# Side-chain swaps in a minibinder against a CAP-Gly domain-containing protein

The target is a CAP-Gly domain-containing protein from Micromonosporaceae.

Target sequence: MDRDDADRYPYRDRDLERVRPSELRVGDLVAHAGPAGSRMYCGDPVTFVAWAGFDPTWNCDTYRVEYRARWGEGYFVNPDRMHVYRVKTASEA

Starting binder sequence: MFKYEKIYRDGDNLVVIVSFGKNKYRAILEKDTGSLPIFLLKGSKKKLSDKDAKKLYKEVKKLQ

The two are predicted to dock like this:
């Protein structure tokens, strides 16, 4: 195992909780996968969350989420029924 | 119109490099989450709109 991977991706499945995009708040750590199959994750701080309209193809409200990643700003626009993962806070431990 | 410059797998994840107008993006369809994180590539200035990001997701889902 590369030591840089463990430093970069310190979270594991048990550190994560499933949430809807609409439940994210600025400052939450949204989880993103590290090396494929490793089940290691980073936590990237959310910088923006907003409703992005109802999508009739998905039949669902959608949300835009932006975050600061190590390599730059990332973002996604997901239907709200598609859960994402957030790193659990200390109060949820 | 998205121009797909590169499509490859990184383990179970599907990665695309696309051009849209003057900007280039890397998008990663994550198997574990099902979401499509999008990043601006160097030299690009403008994030995709909500409409275009959704369109990209729908197109990339068809490629998996």
């Amino acid at each position: 195992m590369d030591r840089d991977d463990a430093d970069r991706y310190p979270y594991r499945d048990r550190d994560l909780e499933r949430v809807r995009p609409s439940e994210l708040r600025v400052g939450d750590l949204v989880a993103h996968a590290g090396p494929a199959g490793s089940r290691m994750y980073c936590g990237d701080p959310v910088t923006f969350v907003a409703w992005a309209g109802f999508d009739p193809t998905w039949n669902c409200d959608t949300y835009r989420v932006e975050y600061r990643a190590r390599w730059g700003e990332g973002y996604f626009v997901n239907p709200d029924r598609m859960h994402v993962y957030r790193v659990k806070t200390a109060s949820e431990a | 119109m998205f121009k797909y410059e590169k499509i490859y797998r990184d383990g179970d994840n599907l990665v695309v490099i696309v051009s849209f107008g003057k900007n280039k993006y890397r998008a990663i369809l994550e198997k574990d989450t099902g979401s499509l994180p999008i990043f601006l590539l160097k030299g690009s200035k403008k994030k995709l709109s909500d409409k275009d990001a959704k369109k990209l997701y729908k197109e990339v889902k068809k490629l998996q």

All structures and binding outcomes here come from computational prediction, not from measurement.

## Design 1: P37L

The prediction for P37L is improved binding to the target. Proline on binder strand 4 touches target H32, while leucine reaches target F76 too. Hydrogen bonds also appear from binder E30 to the target's A33 backbone and from binder S35 to target N78. Leucine probably covers the aromatic surface better and suits a strand more than proline does. This design becomes the parent sequence, the best so far and the base for further swaps.

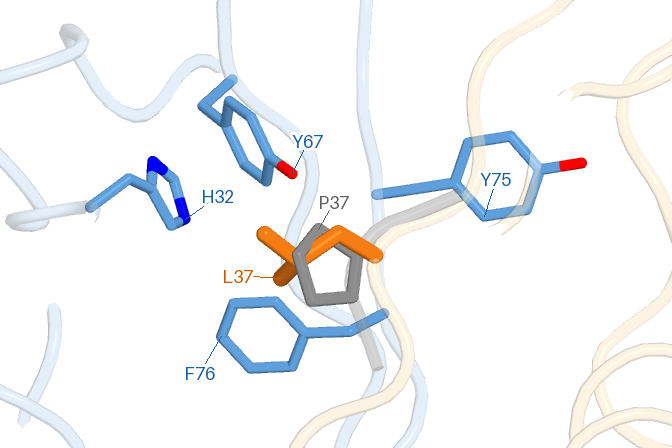
P37L near target H32 and F76, with the old side chain gray, the new one orange and target residues blue. Here and below, any dashes link polar atoms that lie close in one sampled model; the text follows the consensus of the predictions, so the two can differ.

## Design 2: F39R/L48V

Against the parent sequence, F39R/L48V is predicted to bind far worse. In the parent, binder F39 lies against target Y67, E73 and G74, and binder L48 rests on target Y75 while its backbone hydrogen-bonds to target R64 and Y75. The variant cannot be placed reliably, so its contacts cannot tell us which swap is responsible.

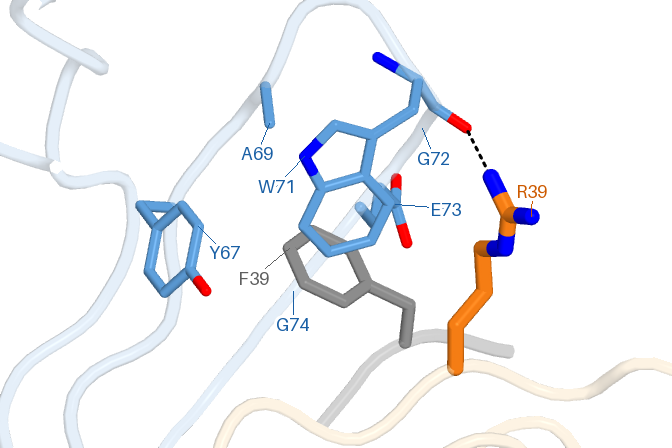
F39R beside target Y67, W71, E73 and G74.

## Design 3: D50A

With D50A on the binder, predicted affinity falls sharply. D50, on the binder helix, touches target A52 and forms a salt bridge with target R64. Alanine only grazes them and has no charge, which suggests that the ion pair matters.

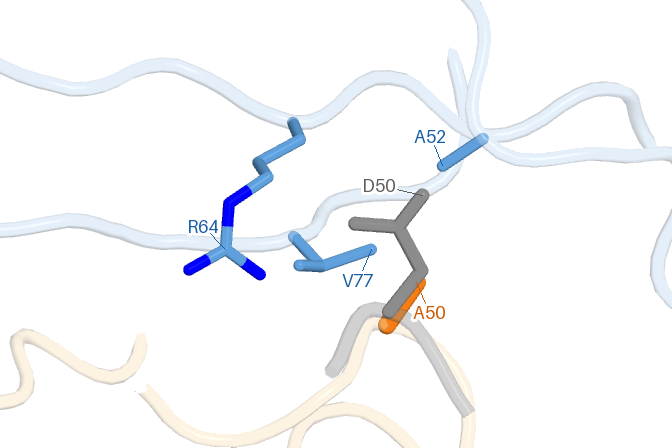
D50A near target A52, R64 and V77.

## Design 4: I38V

Modelling I38V gives greatly impaired binding. Both residues lie against target Y75 and join binder strand 4 to it by a backbone hydrogen bond, so the contacts do not explain the loss. Valine is one carbon smaller and may cover the ring less fully.

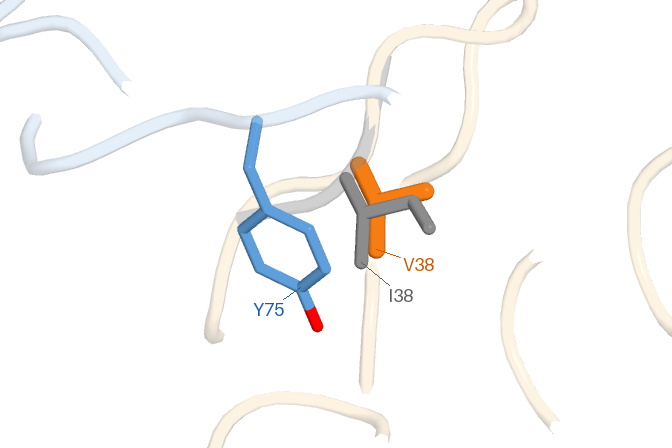
I38V next to target Y75.

## Design 5: I38V/K54E

Compared with the parent sequence, I38V/K54E has far worse predicted binding. No dependable arrangement of the complex emerges. The parent's K54 touches target W58, T62 and V77, and hydrogen-bonds to T62 and the target's A52 backbone. Glutamate cannot act as a donor there and might be repelled by target D55, but I38V alone is already costly.

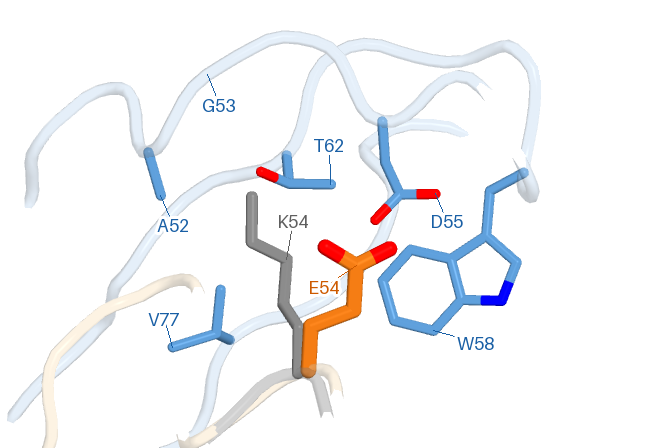
K54E, overlaid on the parent's pose, near target D55, W58, T62 and V77.

## Design 6: E30F/K58S

For E30F/K58S, computed affinity drops far below the parent's. Binder K58 forms a salt bridge with target D55 and lies along target T57 and W58, whereas serine merely brushes W58. Phenylalanine at binder position 30 loses the hydrogen bond to target A33. Either loss could contribute, and new contacts from binder L37 and Y57 do not compensate.

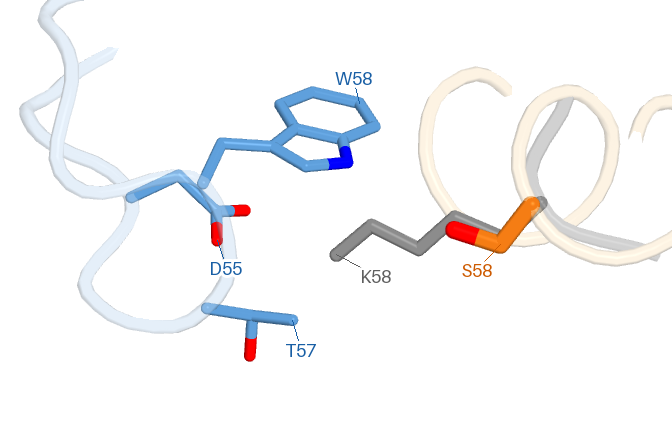
K58S beside target D55, T57 and W58.

## Design 7: I38M/S49Q

The prediction for I38M/S49Q is impaired binding. Methionine keeps the contacts with target Y75 and adds target F76, while binder position 49 hardly meets target R64 either way. Elsewhere the binder loses its hydrogen bond to target A33 and some packing against target R64 and M82. Flexible methionine may seat the strand differently, though neither swap is isolated.

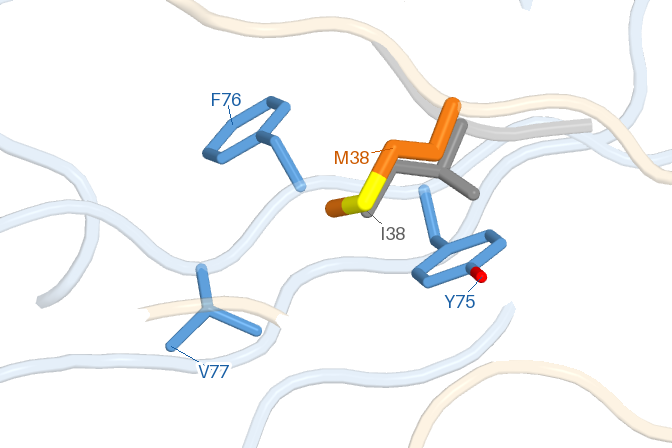
I38M near target Y75, F76 and V77.

## Design 8: F39R

Set against the parent sequence, F39R has about equivalent predicted binding and is not kept. Arginine leaves target Y67, E73 and G74 for target W71, apparently an even trade, perhaps because its positive charge suits an aromatic ring. This points to L48V, alone or in combination, as the problem in design 2.

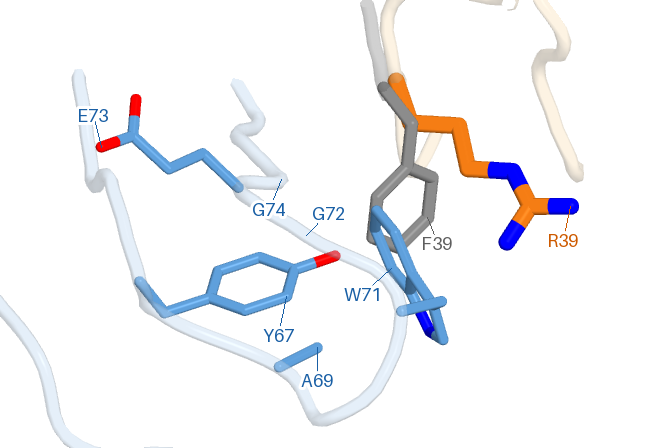
F39R among target Y67, W71, E73 and G74.

## Design 9: D50M

With D50M, expected affinity decreases steeply, and the binder has no reliable placement. Methionine offers bulk but cannot reproduce aspartate's salt bridge to target R64. Since small and large nonpolar residues both do poorly here, charge is the likely requirement.

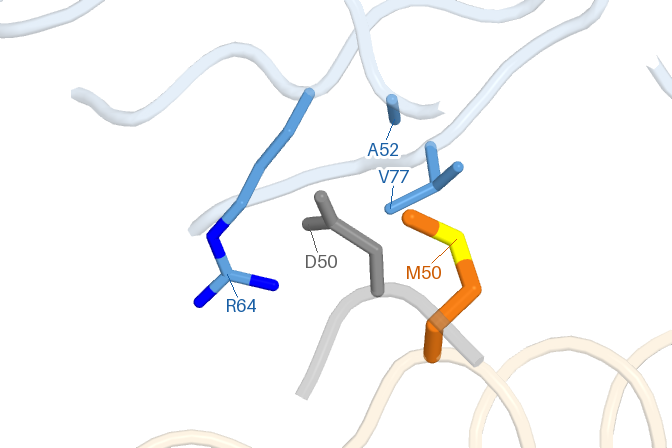
D50M near target A52, R64 and V77.

## Design 10: F39Y/K54I

Modelling F39Y/K54I gives improved binding. Tyrosine preserves phenylalanine's contacts and adds a hydrogen bond to target Y67. Isoleucine gives up lysine's hydrogen bonds but stays against target W58, T62 and V77, a largely nonpolar patch that plausibly suits it. Binder D12 also meets target A36. We cannot divide the credit, and both swaps enter the parent sequence.

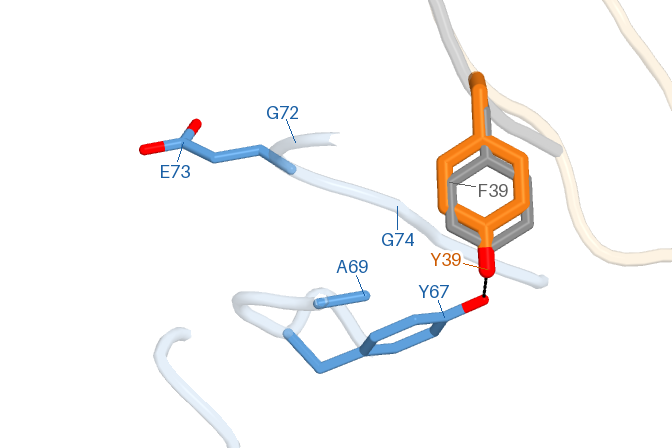
F39Y beside target Y67, E73 and G74.

## Design 11: Y39R/K62A

Against the new parent sequence, Y39R/K62A is predicted to bind worse. Arginine again moves to target W71, now sacrificing a hydrogen bond to target Y67 as well as the ring's packing. Binder position 62 has no lasting target contact in either form, so Y39R is the likelier cause.

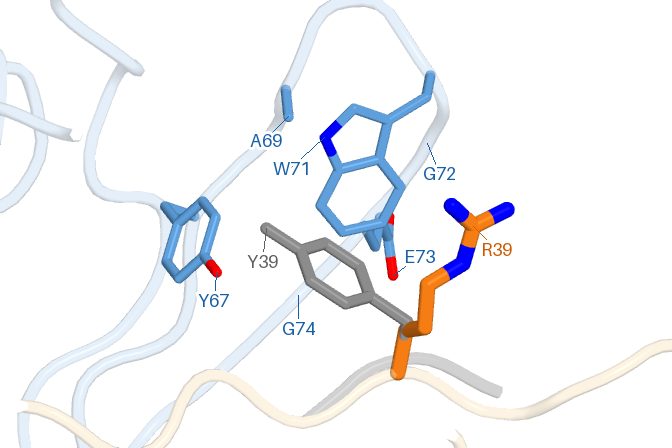
Y39R near target Y67, W71, E73 and G74.

## Design 12: I38V/K58H

For I38V/K58H, computed affinity is greatly reduced. Histidine stays against target T57 and W58 but replaces the salt bridge to target D55 with a hydrogen bond. Valine retains the contacts with target Y75, yet its large penalty in design 4 leaves histidine's share uncertain.

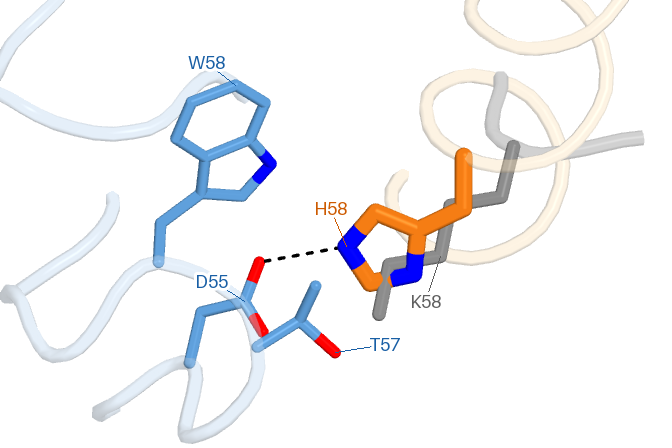
K58H beside target D55, T57 and W58.

## Design 13: L36A/L48A

The prediction for L36A/L48A is severely impaired binding. Binder A48 keeps the backbone hydrogen bonds and still touches target Y75, and binder position 36 remains marginal. Elsewhere, binder L37 loses target H32, and contacts with target A33 and A36 disappear. The leucines may help hold the binding face in shape, since their direct contacts explain little.

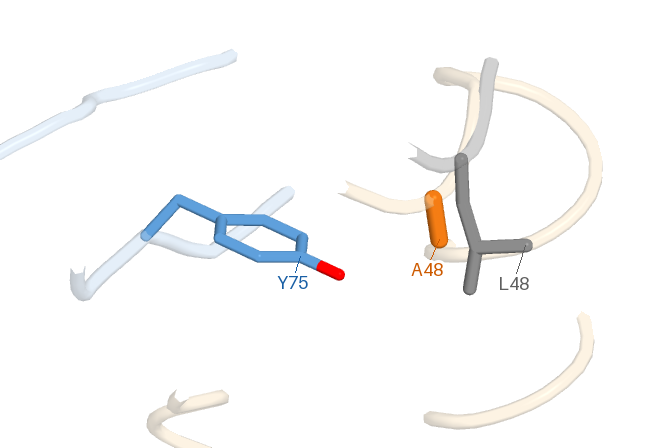
L48A next to target Y75.

## Design 14: R26K

Compared with the parent sequence, R26K is predicted to bind about equally. This swap on binder strand 3 conserves charge, and neither residue steadily contacts the target. The parent keeps arginine.

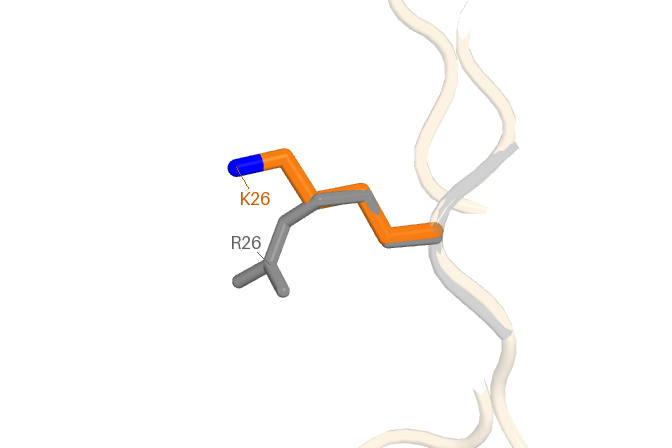
R26K, with no target residue close enough to draw.

## Design 15: L40P/Y57H

With L40P/Y57H, predicted affinity increases. Like tyrosine, histidine rests against target W58, but it also hydrogen-bonds to the backbone of target V77. Proline just reaches target E73, where leucine has no steady contact. The new bond is a plausible cause, though proline could also help by stiffening strand 4. Both swaps join the parent sequence.

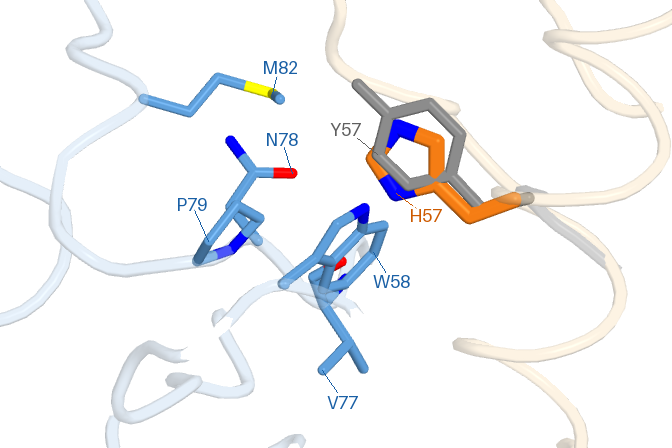
Y57H near target W58, V77, N78 and M82.

## Design 16: G34A/I38A

Modelling G34A/I38A gives much weaker binding. Binder position 34 stays peripheral, and binder A38 retains both the backbone bond and contact with target Y75. The contacts offer no clear cause, but reduced coverage of that ring would agree with I38V.

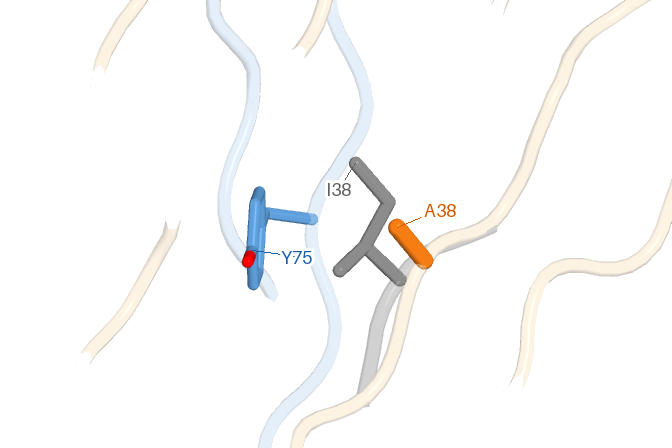
I38A next to target Y75.

## Design 17: G11W/I38F

Against the parent sequence, G11W/I38F has similar predicted binding and is not carried forward. Tryptophan in a binder loop settles against target P35 and A36, where glycine scarcely reaches. Phenylalanine maintains the contacts with target Y75, but binder L48 loses its packing there. Gains and losses may cancel.

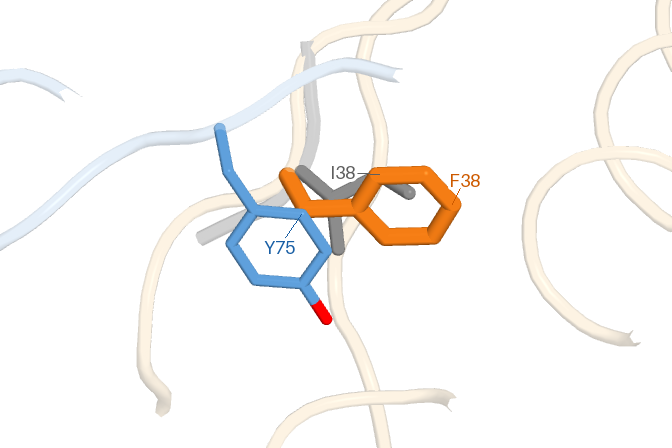
I38F next to target Y75.

## Design 18: L36E

With L36E, expected affinity decreases. Both residues only skim target Y75, F76 and N78, so direct contacts do not account for it. Leucine may support the binder's own packing in a way that charged glutamate cannot.

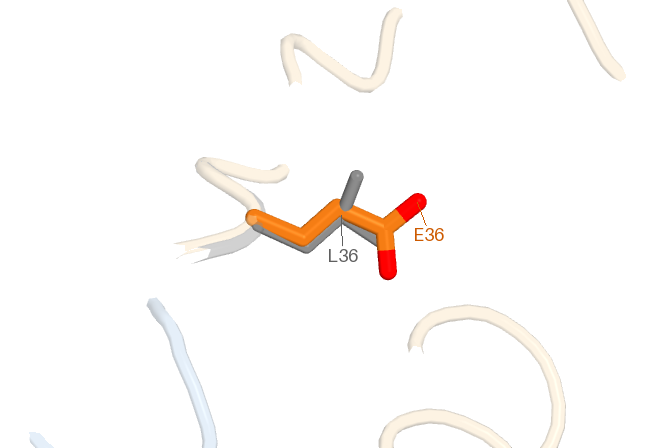
L36E, with no target residue close enough to draw.

## Design 19: I28V/E30L

The prediction for I28V/E30L is essentially unaltered binding, so the parent sequence stands. Binder position 28 has no steady target contact before or after. Binder E30 already lacks its hydrogen bond to target A33 in this parent, so leucine, which grazes target H32, probably forfeits little.

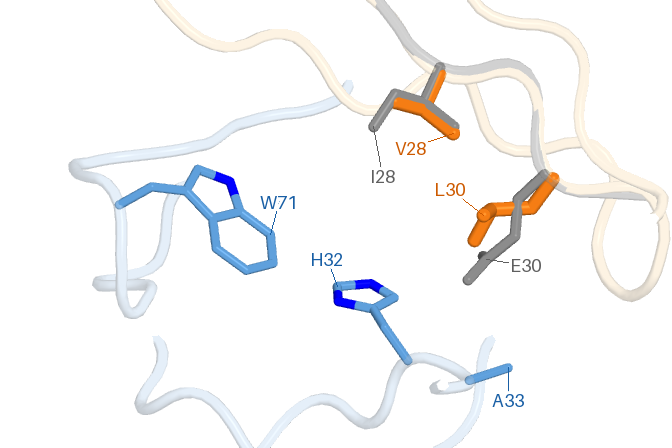
E30L and I28V with target H32, A33 and W71.

## The final sequence: P37L/F39Y/L40P/K54I/Y57H

Design 15 is the best overall, combining its swaps with those of designs 1 and 10. It is predicted to bind far better than the start, with a confidently modelled interface.

Final binder sequence: MFKYEKIYRDGDNLVVIVSFGKNKYRAILEKDTGSLLIYPLKGSKKKLSDKDAIKLHKEVKKLQ

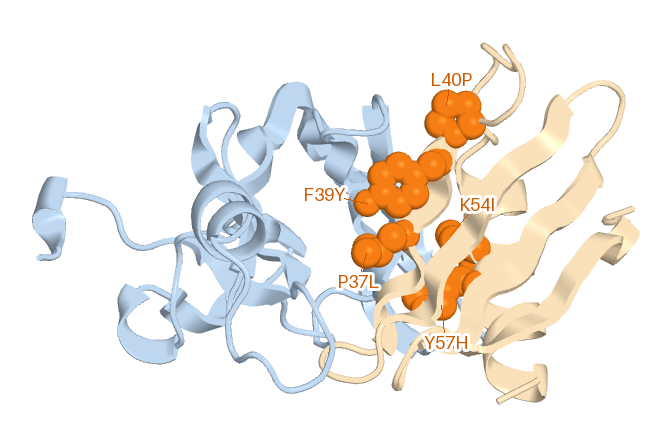
The final complex, with the target pale blue, the binder pale orange and side chains that differ from the start as orange spheres.

## What this target wants from a binder

The predictions favor a binder strand paired with the backbone of target Y75 and a substantial hydrophobic side chain at binder position 38. Isoleucine serves well, and phenylalanine appears tolerated alongside G11W. On either side, they favor binder L37 against target H32 and F76, and binder Y39 hydrogen-bonded to target Y67.

On the binder helix, the favored arrangement has nonpolar I54 against target W58, T62 and V77, with binder H57 bonding to the V77 backbone. Y39, I54 and H57 each arrive with another swap, so their individual value is inferred. Complementary charges surround this core: binder D50 with target R64, binder K58 with target D55, and the untested binder K47 with target E66 and E73.

The predictions argue against shrinking binder I38, making D50 nonpolar or putting glutamate at position 36. Paired swaps also suggest caution in shortening binder L48 or K58, while binder positions 26, 28 and 30 look more forgiving in the final sequence.